The target was a nucleotidyl transferase domain-containing protein, possibly represented here by a single domain. Its binding site combined hydrophobic residues on loops and helices with several charged side chains.

Target sequence: MKAIILAAGKSTRLLPLTKDIPQCLLKVYNKTILEEQIESLKSSGINDIVVIIGYLSEKVEEFCKKKGIKTLFNPFFEVSGMAMSLWVAKEELKKGFIFLYSDVLFDAKIIQDLLTDKTDICLAIKKNGLREEAEKVIEKQGIIKRITKSKLDKENGEFIGIAKFSPNGTTKLIKELNNLAKKDLNISFISALDNLINKGEEINACDIKDAKFIDIDFPEDLEKAKKLFE

Starting minibinder, 84 residues: MDLEKEKKVIEKYAGGSERELIREILKEIIKQTGGNLNETLKEFLKLLIEAADEEEEDPTLKALGKENFYVILEVFYEVFKENE

Predicted structure:
């Protein structure tokens, strides 16, 4: 099983911290976010890891080289949405993959639980502490019915930026990304997923329950993450 | 998107090396964008997306190569520097 970490984008919400340091190389305590992600993936038996780079790519590439981690450069990172990194990497994804945002820290159990899912597309979600800036879901009986950043009246979960795709799920995702990109290069990952749902694709939910998770959206999240994962 | 100039470049170079094909496509796009880096990247990406569409039936677009984005970047820097 391959894992893909999307690390090509600018992290404008974390400026000025990210002016000279890519978000994935910000330290929570004595390790970078990316180092923690790699350790969590390896502890779950995932050793085939590719980091998609763009913004401050030389710094991320240098870090990954020292750790023996493959990188792939997305040359379009300034002119397209983050999801285009997946389209750029599509040949790496053909056999299925674990998907990660570059700003999440998580208990390895979340990856282990995703790996038990046998469906084409499975999203890790949390069902408590819903935030306004989060990628919201409506989940019913283990199936994602809707995913969006817009306000919903009935949302009961948040997508946490960790997912699993089968080879067939990957084919469907890449096709949808291509379709959306023909209209607008700034297409989001969750828009592609919501469109697949609207076309009848079943997308499973994996509830993280009490597994540890935090995303790093604002500078104060670094300290919260430090306390949570000490 | 009007791709007539790009299609003519593809028709001329598609039987040769992939590197030379990409180079000549980029030169054409740079002319259209006036050398603007981000606009050139956008237009090249749009072309690649059209060429990769499974429902694309234009044989000229289908002749465009499928991968090797690092080669694209290397060729892009070469062409862009020549037009400074």
């Amino acid at each position: 099983m391959k894992a893909i970490i999307l690390a090509a984008g600018k992290s404008t919400r974390l400026l000025p911290l990210t002016k000279d340091i890519p978000q994935c190389l910000l330290k929570v305590y004595n390790k970078t976010i990316l180092e923690e992600q790699i350790e969590s993936l390896k502890s779950s038996g995932i050793n085939d890891i590719v980091v998609i780079i763009g913004y401050l790519s030389e710094k991320v590439e240098e870090f990954c080289k020292k750790k023996g981690i493959k990188t792939l450069f997305n040359p379009f990172f300034e002119v397209s949405g983050m999801a285009m990194s997946l389209w750029v990497a599509k040949e790496e994804l053909k056999k299925g993959f674990i998907f990660l945002y570059s700003d999440v820290l998580f208990d390895a159990k979340i990856i282990q639980d995703l790996l038990t899912d046998k469906t084409d597309i499975c999203l890790a979600i949390k069902k408590n502490g819903l935030r306004e800036e989060a990628e919201k879901v409506i989940e019913k009986q283990g199936i994602i019915k809707r995913i969006t950043k817009s306000k919903l009246d009935k949302e009961n979960g948040e997508f946490i930026g960790i997912a699993k795709f089968s080879p067939n799920g990957t084919t469907k995702l890449i096709k949808e990304l291509n379709n959306l990109a023909k209209k607008d290069l700034n297409i989001s990952f969750i828009s592609a997923l919501d469109n697949l749902i609207n076309k009848g694709e079943e997308i499973n939910a994996c509830d993280i329950k009490d597994a540890k998770f935090i995303d790093i959206d604002f500078p104060e999240d670094l300290e919260k993450a430090k306390k949570l994962f000490e | 998107m009007d791709l007539e100039k790009e299609k003519k470049v593809i028709e001329k170079y598609a039987g040769g090396s992939e590197r030379e094909l990409i180079r000549e496509i980029l030169k054409e796009i740079i002319k259209q964008t006036g050398g603007n880096l981000n606009e050139t990247l956008k237009e090249f990406l749009k072309l690649l997306i059209e060429a990769a569409d499974e429902e694309e039936e234009d044989p000229t677009l289908k002749a465009l190569g499928k991968e090797n984005f690092y080669v694209i970047l290397e060729v892009f820097y070469e062409v862009f520097k020549e037009n400074e």

In the starting complex, binder helix 3 lay against target F76, V79, M84, W87, A181, K182 and L185. The following loop made salt bridges to target K175 and K182, while binder helix 5 met target L72, P75, W87 and V88. Each step tested mutations on the incumbent, the best design up to that point. All structures were modeled, and every effect on binding is an estimate that has not been tested by experiment.

The first step introduced E6V/L41K/Y77R, and the predicted effect was positive. On binder helix 3, L41 had rested against target F76 and V79. K41 gave up the first contact, kept the second and formed a salt bridge with target E78. On helix 5, Y77 had lacked a steady partner, whereas R77 reached three target residues, hydrogen bonding to S57, pairing with E61 and lying against F73. Position 6, on helix 1, made no lasting target contact in either form. Long, basic side chains plausibly suited these acidic parts of the site, although no single mutation could be credited. This variant became the incumbent.

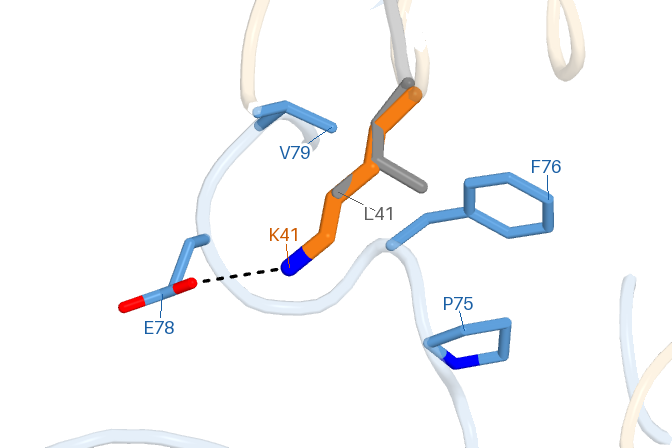
L41K is shown beside target P75, F76, E78 and V79, with the old side chain gray, the new one orange and target residues blue. Here and below, any dashes link polar atoms that lie close in one sampled model; the text counts only contacts that most of the models share.

With D53T/F69Y, the predicted effect was neutral, and the incumbent stayed. In the binder loop, T53 still touched target K182 but replaced the salt bridge to it with a hydrogen bond to target N178. On helix 5, Y69 kept target W87 and exchanged V88 for K90, while binder L45 lost target M84. The gains and losses may have roughly canceled.

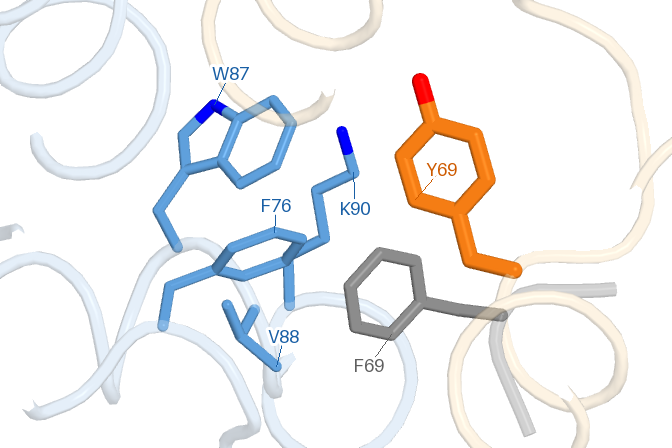
F69Y is shown with target F76, W87, V88 and K90.

Next came L45S/R77M, whose predicted effect was strongly negative. The variant could not be placed reliably on the target and was dropped. In the incumbent, L45 on helix 3 had nestled among target F76, M84, W87 and L185, a hydrophobic patch that a small, polar serine would probably fill poorly. Methionine at binder position 77 also could not supply arginine's salt bridge, so either mutation may have contributed.

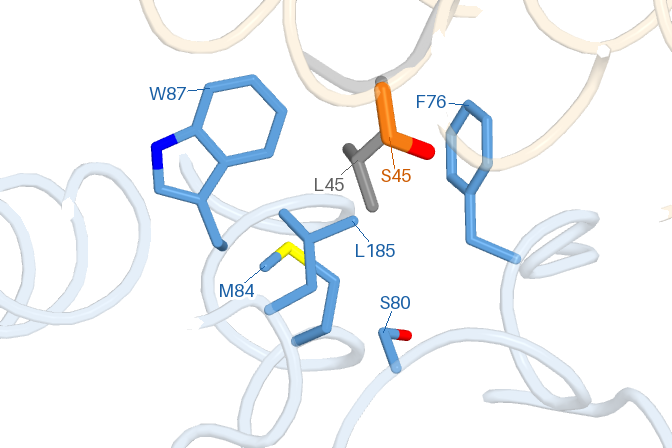
L45S, laid onto the earlier design's pose, is shown with target F76, S80, M84, W87 and L185.

Q32E/I49V had a neutral predicted effect and was not kept. Position 32, on binder helix 2, had no steady partner before or after. On helix 3, V49 preserved isoleucine's contacts with target W87, A181 and K182 and added a backbone hydrogen bond to N178, suggesting that a smaller branched hydrophobic residue sufficed. Binder K41 gained a hydrogen bond to the backbone of target P75, while binder R77 lost its bond to target S57.

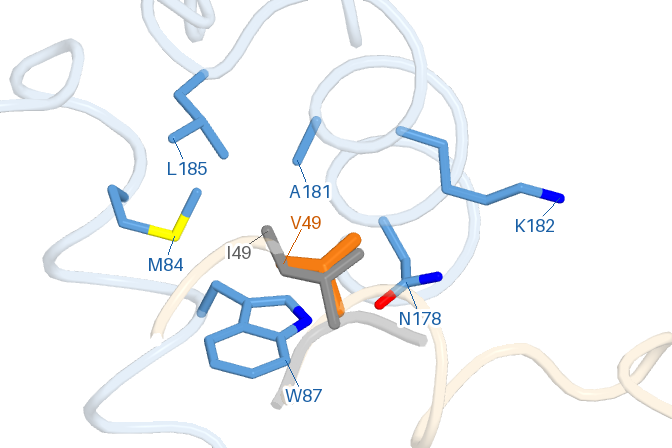
I49V is shown among target M84, W87, N178, A181, K182 and L185.

For the single mutation E67V, the predicted effect was positive, and it was carried forward. Neither residue at this binder loop position contacted the target consistently. Elsewhere, binder F44 gained contact with target F76, and binder R77 lost its hydrogen bond to target S57. The improvement belonged to E67V, but the contacts did not clearly explain it.

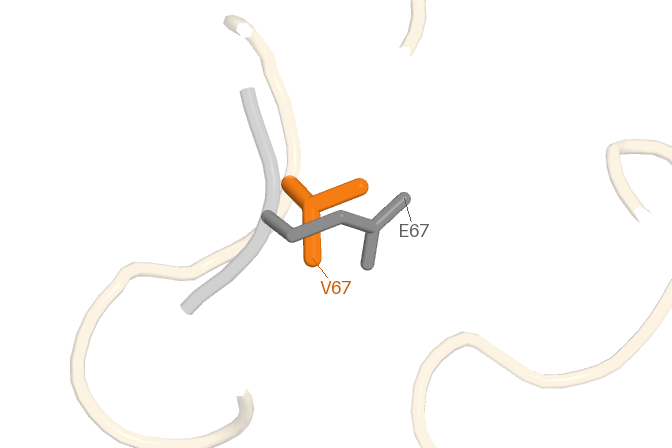
E67V is shown with no target residue near enough to be drawn.

The next step combined N38K/I49T/E54P, with a negative predicted effect. On helix 3, K38 touched target V79 as asparagine had. T49 retained target W87, A181 and the backbone hydrogen bond to N178, but lost K182. In the loop, P54 removed the salt bridge to target K175. Losing that charge pair and placing a hydroxyl against a largely nonpolar surface were both plausible costs. The incumbent was retained.

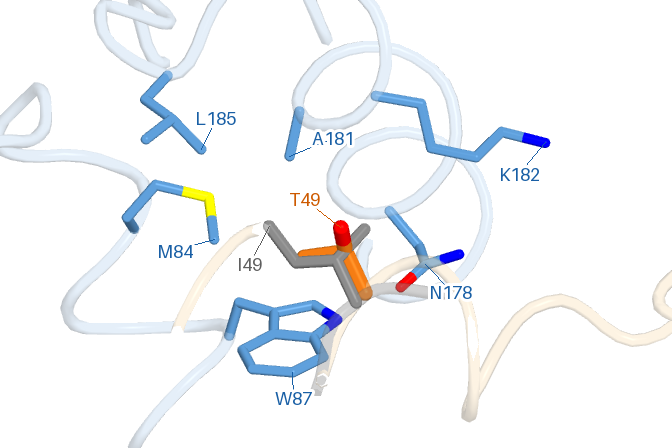
I49T is shown among target M84, W87, N178, A181, K182 and L185.

L45V/A52L, both on helix 3, gave a negative predicted effect and was set aside. V45 kept target F76, M84 and L185 but no longer reached W87. Binder A52 had only grazed target W87 and N178, and L52 now leaned on the tryptophan. Meanwhile, binder L48 lost target F76 and W87, and binder E54 lost its salt bridge to target K175. Added bulk at one position apparently did not make up for contacts lost elsewhere.

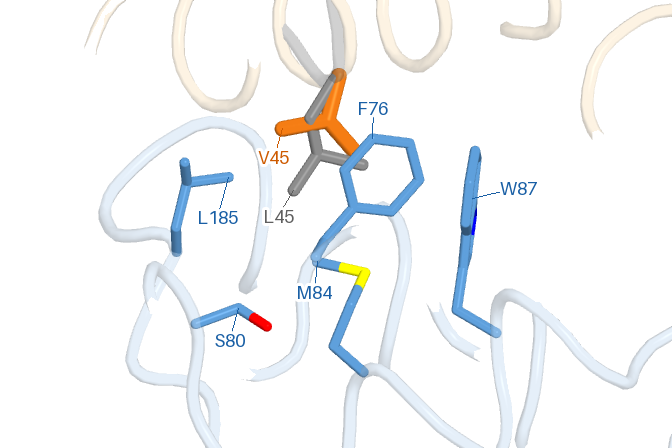
L45V is shown with target F76, S80, M84, W87 and L185.

When L45M/L73V/R77W was tried, the predicted effect was negative, leaving the incumbent in place. M45 picked up target S80 but lost W87. On helix 5, V73 kept target L72 and traded P75 and V88 for F73, while W77 lay against target E58 and F73 without the salt bridge to E61. Binder K46 and Y70 also lost target L185 and E91, respectively. All three replacements were hydrophobic, which suggested that nonpolar character was not enough without a matching shape.

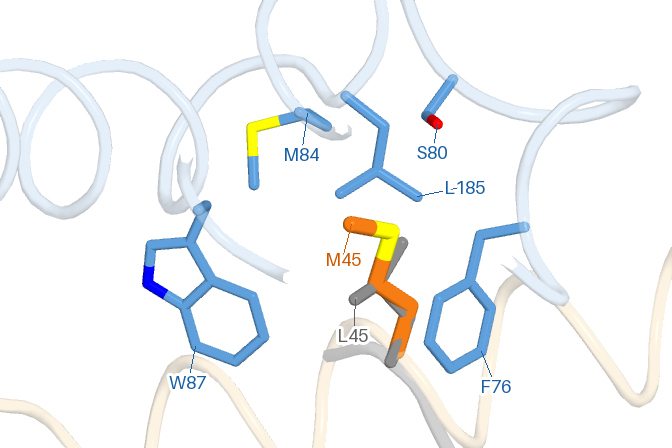
L45M is shown with target F76, S80, M84, W87 and L185.

R77H, tested alone, was neutral in its predicted effect and was not adopted. Histidine stayed against target F73 but did not reproduce the salt bridge to target E61. In this background the charge pair appeared dispensable, perhaps because contact with the aromatic ring supplied much of what the position offered.

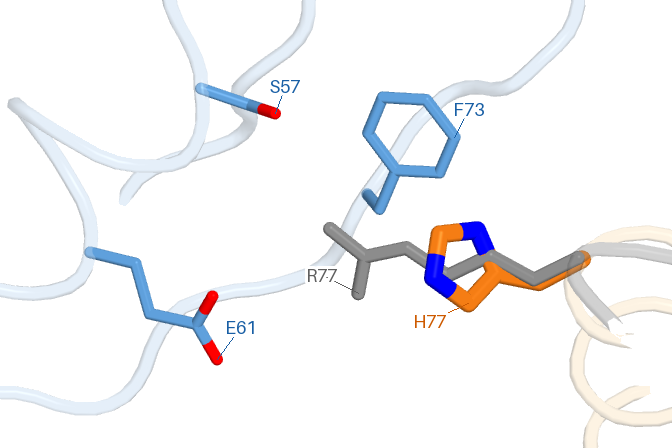
R77H is shown beside target S57, E61 and F73.

The predicted effect of L45V/E54K was negative, so the incumbent stood. Valine again fell short of target W87. K54 abolished the salt bridge to target K175 by putting a like charge where the opposite one had been, and binder Y70 lost target E91. Both variants containing V45 had also lost this salt bridge, so the cost of the shorter side chain could not be separated from it.

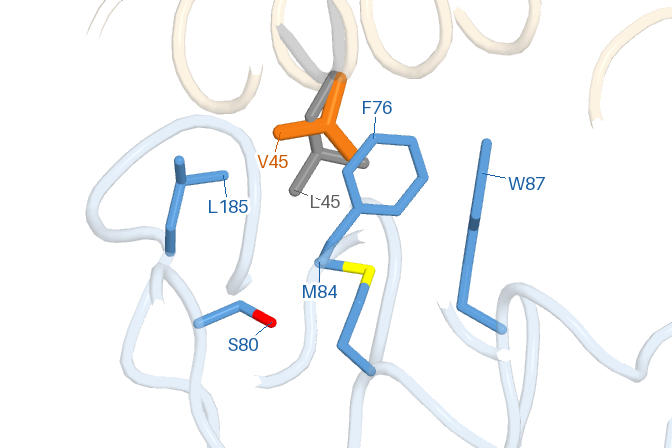
L45V is shown amid target F76, S80, M84, W87 and L185.

F44I/E54Y/L73Y followed, and its predicted effect was negative. On helix 3, I44 maintained the contact with target F76. Y73 kept target L72, P75 and V88 and added a hydrogen bond to the V88 backbone. However, Y54 had no steady partner in place of target K175, and binder Y70 lost target E91. The extra hydrogen bond seemingly could not offset the other changes, and the variant was discarded.

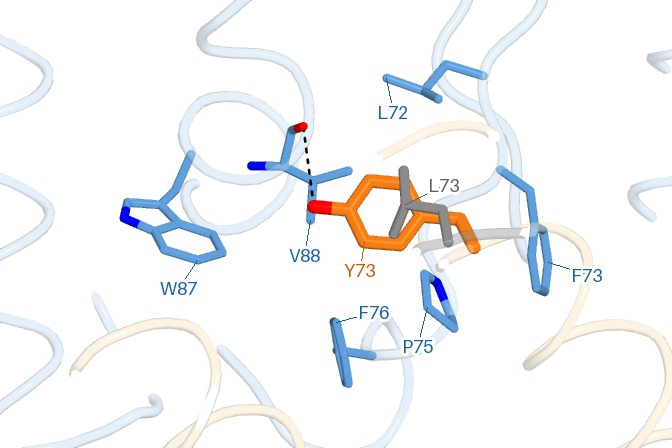
L73Y is shown with target L72, F73, P75, F76, W87 and V88.

For L45W/I49R/Y70N, the predicted effect was strongly negative. No trustworthy bound arrangement emerged, so only the old contacts offered clues. Tryptophan may have been too large for the space that binder L45 occupied, and R49 would have brought a long, charged side chain toward target W87, A181 and K182. On helix 5, asparagine probably lacked the reach with which Y70 had touched target L72, E91 and E92 and hydrogen bonded to E92. None of these mutations was kept.

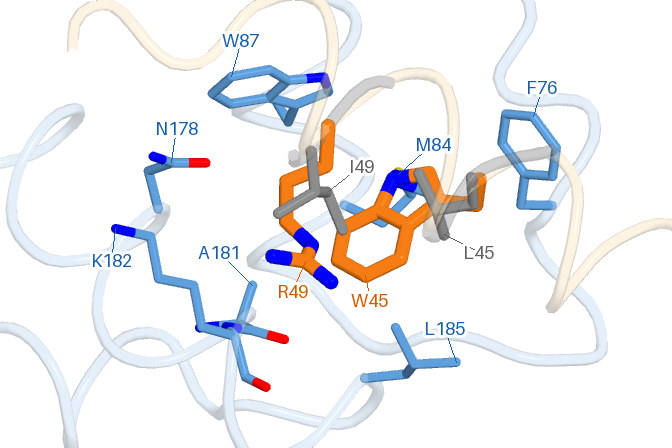
L45W and I49R are shown with target F76, M84, W87, N178, A181, K182 and L185.

I49V/R77M produced a positive predicted effect and became the incumbent. V49 preserved all of isoleucine's contacts. M77 gave up the salt bridge to target E61 but spread across target F73 and P75, surfaces suited to a flexible nonpolar chain. Yet binder K42, L48 and Y70 lost target L185, F76 and L72, respectively, so the contacts explained the gain only in part. The result did point to L45S as the likelier source of trouble in the earlier L45S/R77M pair.

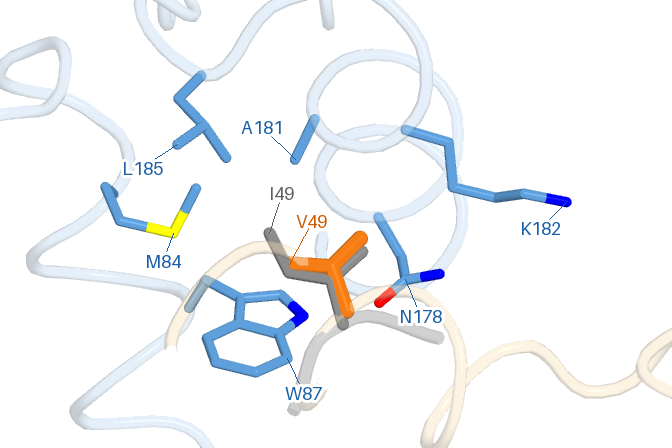
I49V is shown beside target M84, W87, N178, A181, K182 and L185.

The binder next received F76A/M77R on helix 5, and the predicted effect was positive. Binder F76 had touched target P75 and F76, whereas alanine touched only P75. The restored R77 left target P75, kept F73 and recovered the hydrogen bond to S57 and the salt bridge to E61. Binder L48 regained target F76, and binder Y70 and L73 both picked up target L72. Removing the bulky ring may have let neighboring side chains settle better, though this step did not separate the two mutations. Both were carried forward.

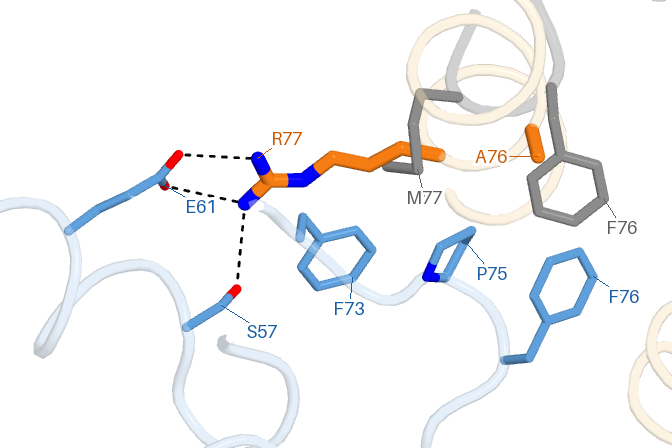
Binder mutations M77R and F76A are shown with target S57, E61, F73, P75 and F76.

On its own, A76L had a negative predicted effect, and alanine was retained. Leucine kept target P75 and added target F76, but binder F80 lost its own contact with that ring. Binder F69 also lost target K90, and the salt bridge from binder K81 to target E58 disappeared. The larger side chain seemed to win a local contact at the expense of the fit along helix 5.

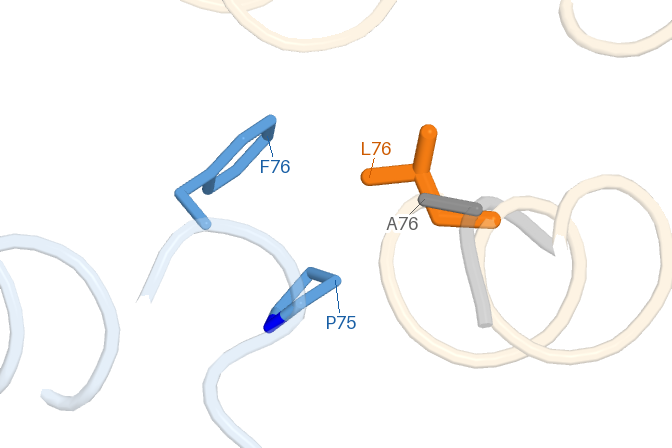
Binder mutation A76L is shown beside target P75 and F76.

With K42A/L73I, the predicted effect was neutral, and the incumbent remained. On helix 3, A42 kept target V79 but lost L185. On helix 5, I73 kept target P75 and V88 but lost L72. Binder V49 gained packing against target N178, while binder F69 lost target K90. Both mutated positions appeared to tolerate some change, at least in combination.

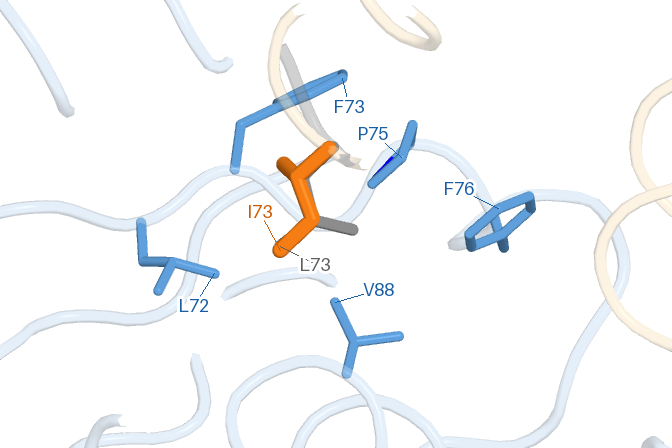
L73I is shown with target L72, F73, P75, F76 and V88.

The best design overall was the incumbent established by F76A/M77R. It differed from the start by E6V/L41K/I49V/E67V/F76A/Y77R. Together these mutations had a strongly positive predicted effect, and the interface was modeled with confidence.

Final sequence: MDLEKVKKVIEKYAGGSERELIREILKEIIKQTGGNLNETKKEFLKLLVEAADEEEEDPTLKALGKVNFYVILEVAREVFKENE

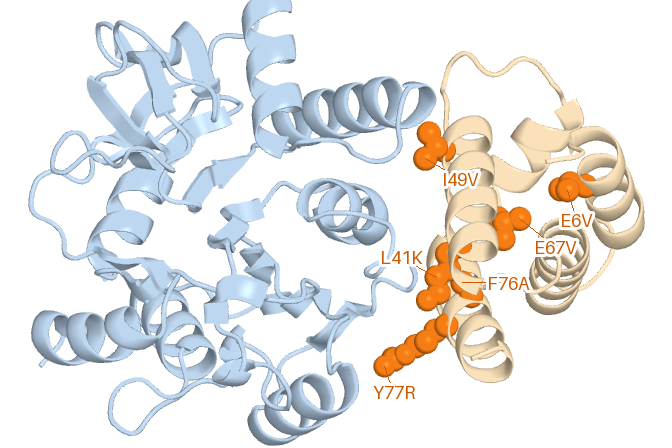
The final complex is shown with the target pale blue, the binder pale orange and the side chains that differ from the start as orange spheres.

The predictions favored a hydrophobic face on binder helix 3, with F44, L45, L48 and V49 together covering target F76, M84, W87, A181 and L185. Leucine was preferred at position 45, where every variant with a replacement fared worse, although each carried other mutations too. Position 49 accepted valine or isoleucine. On helix 5, the favored design placed aromatic F69 against target W87 and V88, Y70 against target L72, E91 and E92, and an aliphatic residue at 73 against target P75 and V88. A small alanine was preferred at binder position 76, with binder F80 covering target P75 and F76. Valine was favored over glutamate at loop position 67 for reasons that remained unclear.

Around this core, the predictions favored complementary charges: binder K41, R77 and K81 opposite target E78, E61 and E58, and binder D53 and E54 opposite target K182 and K175. Positions 53 and 77 tolerated losing their salt bridges in some variants, whereas every variant that lost the E54 bridge ranked lower. The changes to avoid, as far as these models showed, were replacing binder L45 or E54, putting a polar or charged residue at binder position 49, and adding bulk at binder position 76.